Sequence changes in a nanobody designed against UPF0102 protein D0544_09950

The target was UPF0102 protein D0544_09950 from Pseudomonadota.

Target sequence: MRWILKQKFNRGQLAENQALSFLQRQGLHLLTRNYAWRGGELDLVMETEGTIVFVEVRQRTSACYGTAQESLSSHKRQRLIQCAQHYLQTQQLCHKPCRFDVLAANGKPRSGQFDFDWIQNAITL

Starting nanobody, numbered sequentially along the chain: EVQLVESGGGLVQPGGSLRLSCAASGRTSSIFATGWFRQAPGQEREFVALIQWSDGRTDYSDSAKGRFTISRDNAKNTVYLQMNSLKPEDTGVYFCAAKTGYFDAFEYWGQGTQVTVSS

Predicted complex (target, then binder):
């Protein structure tokens, strides 16, 4: 039990760390990560050319499940929006345009490395 | 469309005050927020303050906090920027801008009004 939970935690952190590196190579700059407020969570908050980019990092567990852009529940979407609004207000960024992206992580066997599918504007507001 | 017209700029001594006005016309029901930006010669335009029309929530830049107050008169579709304790660094062209959604860019812009704080 404890060993299995430790491995799942490490793999989730590994995917997020590689996702951050991937986005930085695309020219995005990190503002913060793992921001949480009132039940919402922002995995990565990035900036590019004056636009704030909220990125959700998702791991694909099976090809049988739909794509990473498959819909969030309306409750999760609302919590995400409210969390993003709280971040922007607290950081005095409410004047900036924003978008919500998804980065789908596909694990490679035996390497611990991920490939990413980057879906920009994946969450319509 | 939305049209924005600024007024109230002028010359003022350091430590003085000015009140800027931004009158909105046209499709004003589409406005989510009105903001003030300023631009000094050779500098990029910078955010000063914004006010959300529905709930009156305000946000300020660090340079504006404690000295400037943004407010709105719903009856006149007019937004004000009260600027107190003015400094030479506040010199620039002040622009009113409006956006139609929380996460959107500011889409509508006024022509600007000059504020000059003499040293």

All structures and effects on binding were computed estimates, presumably reasonable but never measured.

The first mutant, with tryptophan in place of Tyr102 in the binder's CDR3, was flagged for a predicted loss of affinity against the starting design, the initial reference. Tyrosine had packed against target Gln85 and hydrogen-bonded to its backbone. Tryptophan also reached target Leu88, Gln89 and Cys94, and binder Asp59 and Tyr60 picked up contacts with target Gln92, but the bond to Gln85 disappeared. The wider contact apparently did not make up for it.

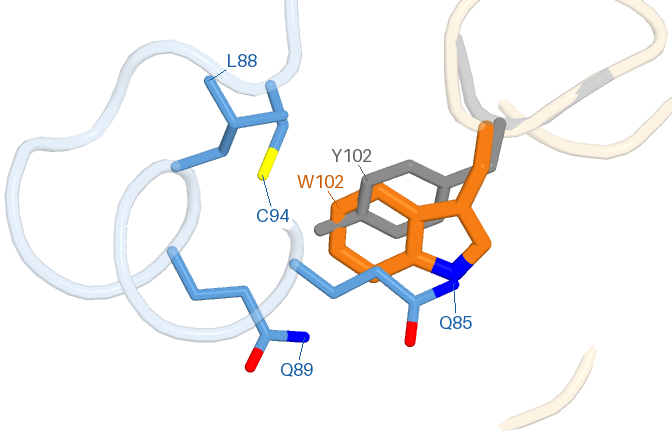
Tryptophan in place of Tyr102, with the old side chain gray, the new one orange and target Gln85, Leu88, Gln89 and Cys94 blue. Throughout, dashed lines are the polar contacts of just the one model drawn; the text follows the consensus of the predictions, so the two can differ.

In the model, tyrosine in place of Phe106 in CDR3 left the nanobody far worse at binding. Phenylalanine had rested against target His95, whereas the mutant could not be placed reliably. Tyrosine adds only a hydroxyl, suggesting that this site tolerated extra polarity or length poorly.

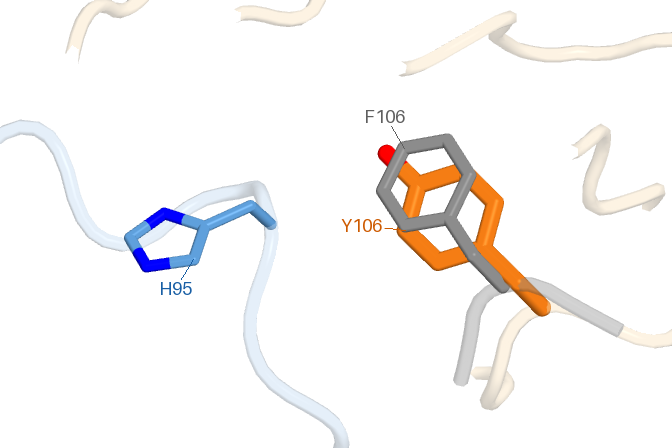
Tyrosine in place of Phe106, beside target His95.

With histidine in place of Tyr102, the target was predicted to be bound far more weakly than by the reference. Histidine still touched target Gln85 but made no bond to its backbone, probably because it is shorter than tyrosine. Binder Ala105 also lost contact with target Pro97.

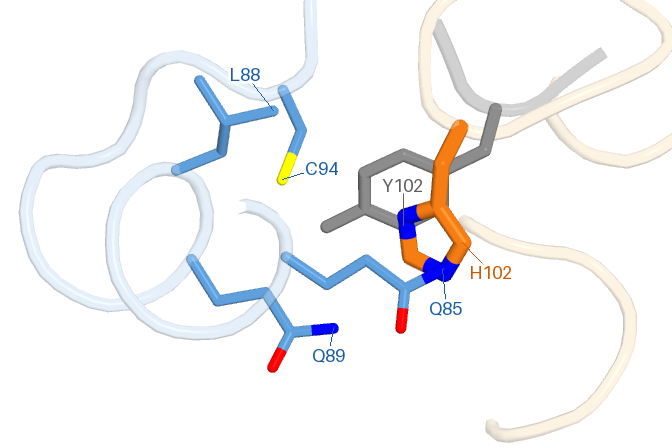
Histidine in place of Tyr102, with target Gln85, Leu88, Gln89 and Cys94.

Proline in place of Lys99 and arginine in place of Tyr102, both in CDR3, were together flagged for a large predicted affinity loss. The original residues had hydrogen-bonded to the target backbone at Cys94 and Gln85, respectively, and the mutant yielded no dependable complex. Proline cannot donate a hydrogen bond and may have distorted the loop, but the two effects could not be separated.

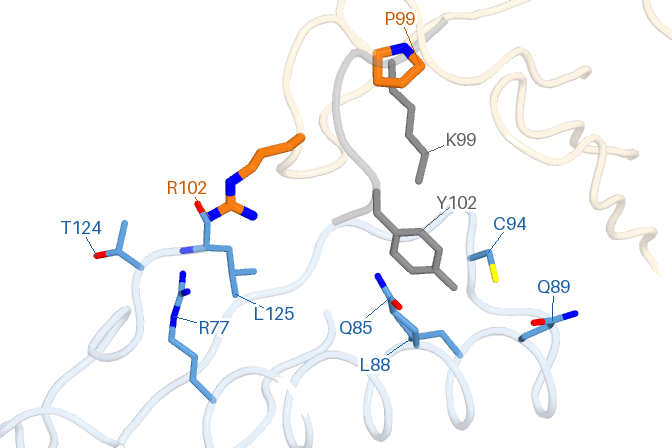
Proline in place of Lys99 and arginine in place of Tyr102, overlaid on the earlier design's pose, with target Arg77, Gln85, Leu88, Gln89, Cys94, Thr124 and Leu125.

Asparagine in place of Phe103, combined with leucine in place of Asp104 in CDR3, made modelled binding far worse. Phe103 had occupied a largely hydrophobic pocket formed by target Ile81, Ala84, Gln85, Leu88, Cys98, Phe100 and Leu125, while Asp104 had only grazed target Lys96 and Pro97. The mutant's position on the target was uncertain. A small polar amide would plausibly suit that pocket poorly, although neither change was tested alone.

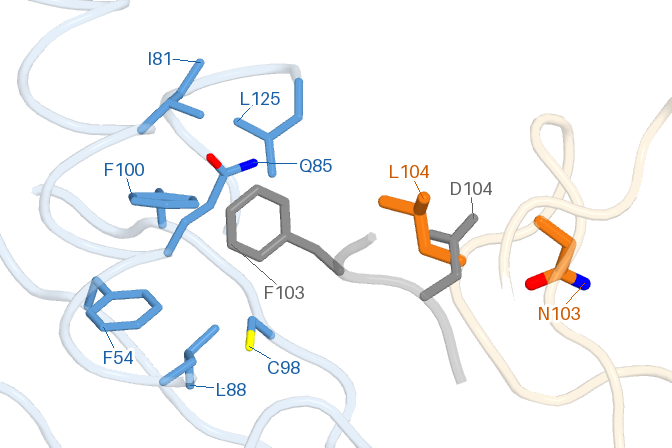
Asparagine in place of Phe103 and leucine in place of Asp104, overlaid on the earlier design's pose, with target Phe54, Ile81, Gln85, Leu88, Cys98, Phe100 and Leu125.

With leucine in place of Arg57 and asparagine in place of Asp59, both in CDR2, the target was predicted to be bound better, and this mutant became the reference. Leucine kept arginine's packing against target Gln89 but gave up its hydrogen bond. Where aspartate had simply touched target Cys94, asparagine also bonded to its backbone, bonded to Gln89 and lay against Gln92. The backbones of binder Thr58 and Tyr60 gained bonds to target Gln89 and Gln92, respectively. An amide can donate hydrogen bonds that a carboxylate cannot, which may explain the network, but the gain belonged to the pair.

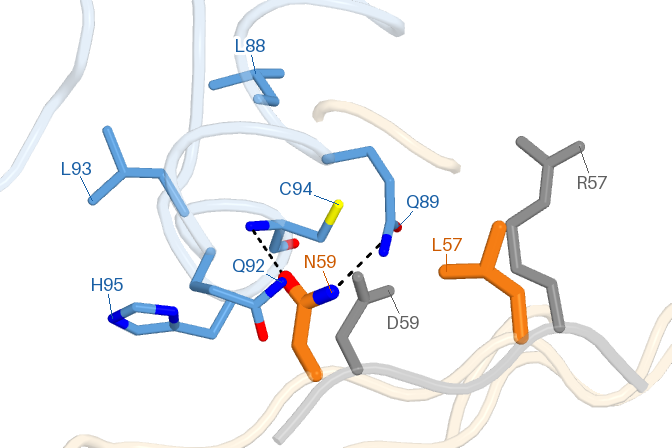
Leucine in place of Arg57 and asparagine in place of Asp59, with target Leu88, Gln89, Gln92, Leu93, Cys94 and His95.

A large affinity loss was predicted for aspartate in place of Asn59 together with methionine in place of Tyr102. The restored aspartate retained only packing with target Gln92, and the backbone bonds from binder Thr58 and Tyr60 vanished. Methionine touched target Gln85 but lacked the hydrogen bond, and the contact with target Leu88, that tyrosine made in the reference. Both loops lost polar contacts, so either change could have contributed.

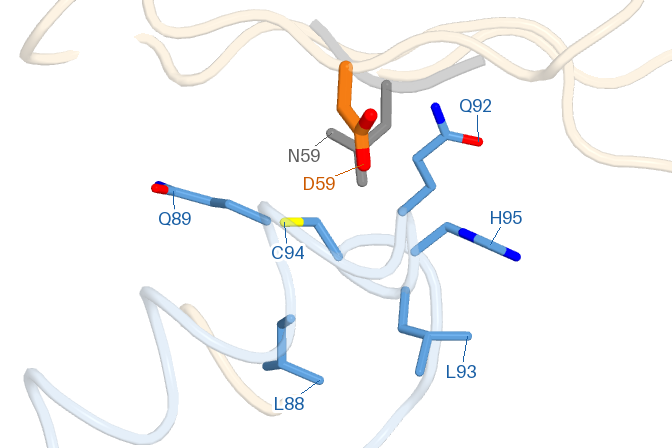
Aspartate in place of Asn59, with target Leu88, Gln89, Gln92, Leu93, Cys94 and His95.

In the model, methionine in place of Phe106 appeared to improve binding, and it joined Leu57 and Asn59 in a new reference. Methionine lay against target His95 as phenylalanine had, and framework Phe37 of the binder regained a His95 contact seen in the starting design. A flexible nonpolar chain may have let the neighboring residues fit more closely around the histidine.

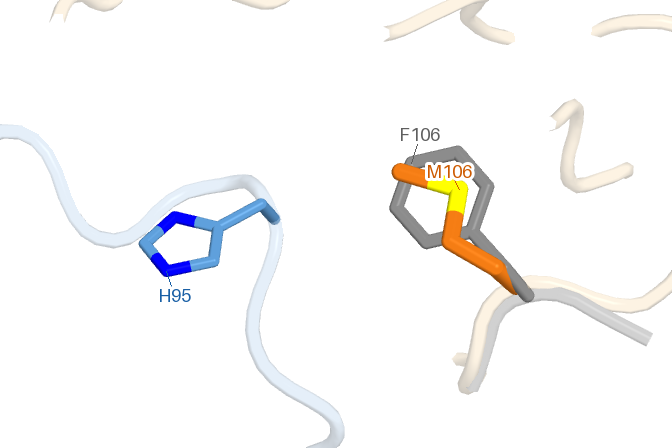
Methionine in place of Phe106, beside target His95.

With tryptophan in place of Phe103, the target was expected to be bound about as well as by the reference, which was retained. Tryptophan contacted the same pocket residues and kept the main-chain hydrogen bond with target Cys98, while binder Leu57 lost contact with target Gln89. The pocket seemed to accept a larger aromatic ring without rewarding it.

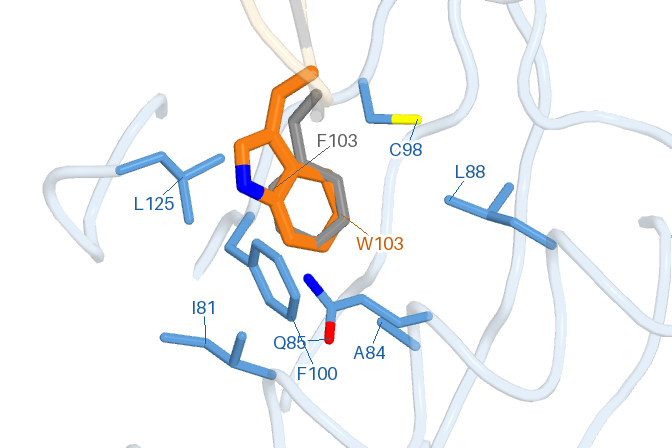
Tryptophan in place of Phe103, with target Ile81, Ala84, Gln85, Leu88, Cys98, Phe100 and Leu125.

Tryptophan in place of Asn59 was flagged for a large computed drop in affinity. In the reference, asparagine hydrogen-bonded to target Gln89 and to the backbone of Leu93 and Cys94; tryptophan merely leaned on Gln89 and Cys94. Binder Leu57 lost its packing, and Thr58 and Tyr60 their backbone bonds, suggesting that the bulky ring displaced this stretch from the target.

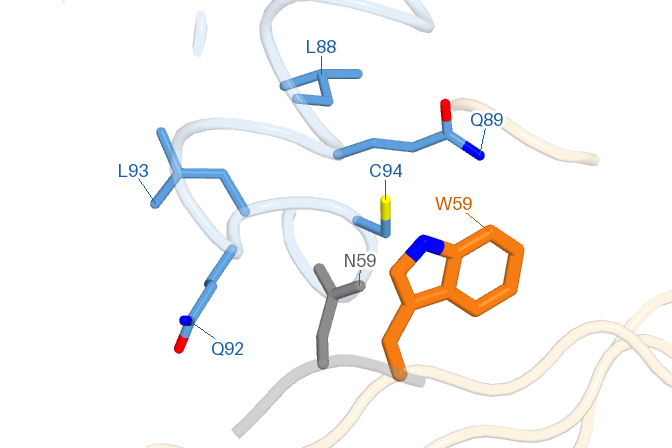
Tryptophan in place of Asn59, with target Leu88, Gln89, Gln92, Leu93 and Cys94.

Tyrosine in place of Leu57 in CDR2 left the modelled nanobody far worse at binding. Tyrosine still touched target Gln89, but binder Thr58 and Asn59 lost their bonds to that residue, and Asn59 also lost its bond to the target Leu93 backbone. The ring probably preserved its own contact at the expense of its neighbors' geometry.

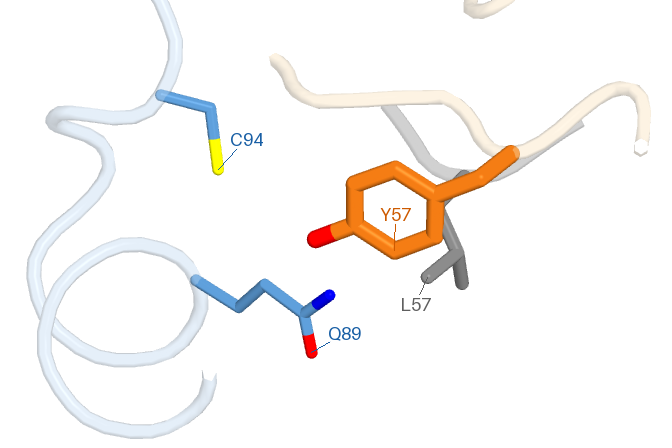
Tyrosine in place of Leu57, with target Gln89 and Cys94.

With valine in place of Asp104 and tyrosine in place of Ala105 in CDR3, binding was predicted to be weaker than for the reference. Valine, like aspartate, scarcely reached target Lys96 and Pro97, and tyrosine, like alanine, sat against Pro97. The pair engaged no new target residue, and binder Met106 lost contact with target His95, which may account for the decline.

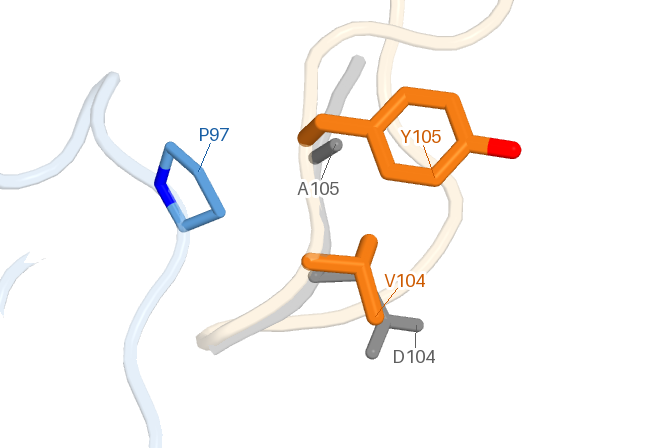
Valine in place of Asp104 and tyrosine in place of Ala105, beside target Pro97.

Valine in place of Lys99 was flagged for a large predicted loss of affinity. Lysine had hydrogen-bonded to the backbone of target Cys94, and no reliable binding arrangement emerged without it. This single change suggested a need for lysine's reach and amino group, both of which valine and the earlier proline lack.

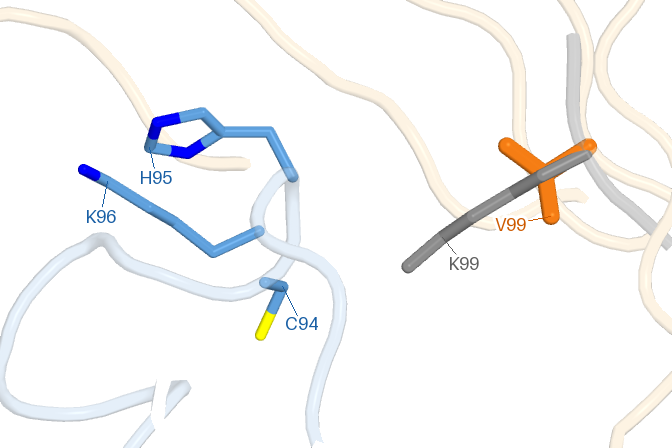
Valine in place of Lys99, overlaid on the earlier design's pose, with target Cys94, His95 and Lys96.

In the model, methionine in place of Phe103 weakened binding. Methionine kept the main-chain bond to target Cys98 and the packing with Cys98, Phe100 and Leu125, but lost the helical side of the pocket at Ile81, Ala84, Gln85 and Leu88. Binder Met106 also parted from target His95. Spanning the pocket apparently required the breadth of an aromatic ring.

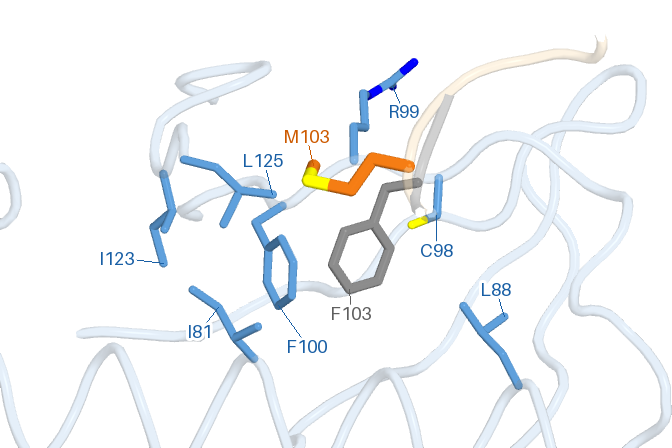
Methionine in place of Phe103, with target Ile81, Leu88, Cys98, Arg99, Phe100, Ile123 and Leu125.

With arginine in place of Met106, the target was expected to be bound far less well than by the reference. Methionine had contacted target His95, whereas this mutant had no trustworthy placement. Together with the tyrosine result, this suggested that long side chains with polar or charged ends fit poorly here.

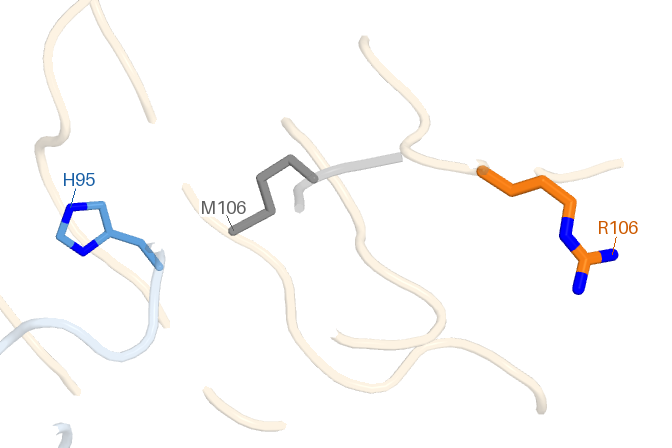
Arginine in place of Met106, overlaid on the earlier design's pose, beside target His95.

The best design overall carried leucine in place of Arg57, asparagine in place of Asp59 and methionine in place of Phe106. It was predicted to bind far better than the starting nanobody, and its interface was modelled with confidence.

Final sequence: EVQLVESGGGLVQPGGSLRLSCAASGRTSSIFATGWFRQAPGQEREFVALIQWSDGLTNYSDSAKGRFTISRDNAKNTVYLQMNSLKPEDTGVYFCAAKTGYFDAMEYWGQGTQVTVSS

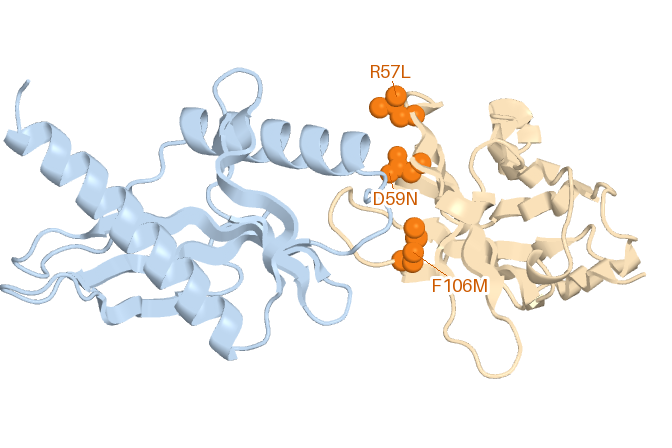
The whole final complex, with the target pale blue, the binder pale orange and the side chains that differ from the start as orange spheres.

Overall, the predictions favored an aromatic residue at binder position 103, either phenylalanine or tryptophan, spanning the pocket between the target's helix and its strand residues Cys98 and Phe100. They also favored keeping binder Lys99 and Tyr102, whose side chains reached the target backbone at Cys94 and Gln85. Target His95 was best met by a nonpolar group of binder residues, comprising Phe37, Phe47, Leu50 and a flexible methionine at 106. In CDR2, leucine at 57 paired with asparagine at 59 was preferred, accompanied by a hydrogen-bond network to target Gln89 and the loop from Gln92 to Cys94. The predictions argued against bulky rings at binder positions 57 and 59, polar or charged ends at 106, nonaromatic residues at 103, and the combination of valine at 104 with tyrosine at 105.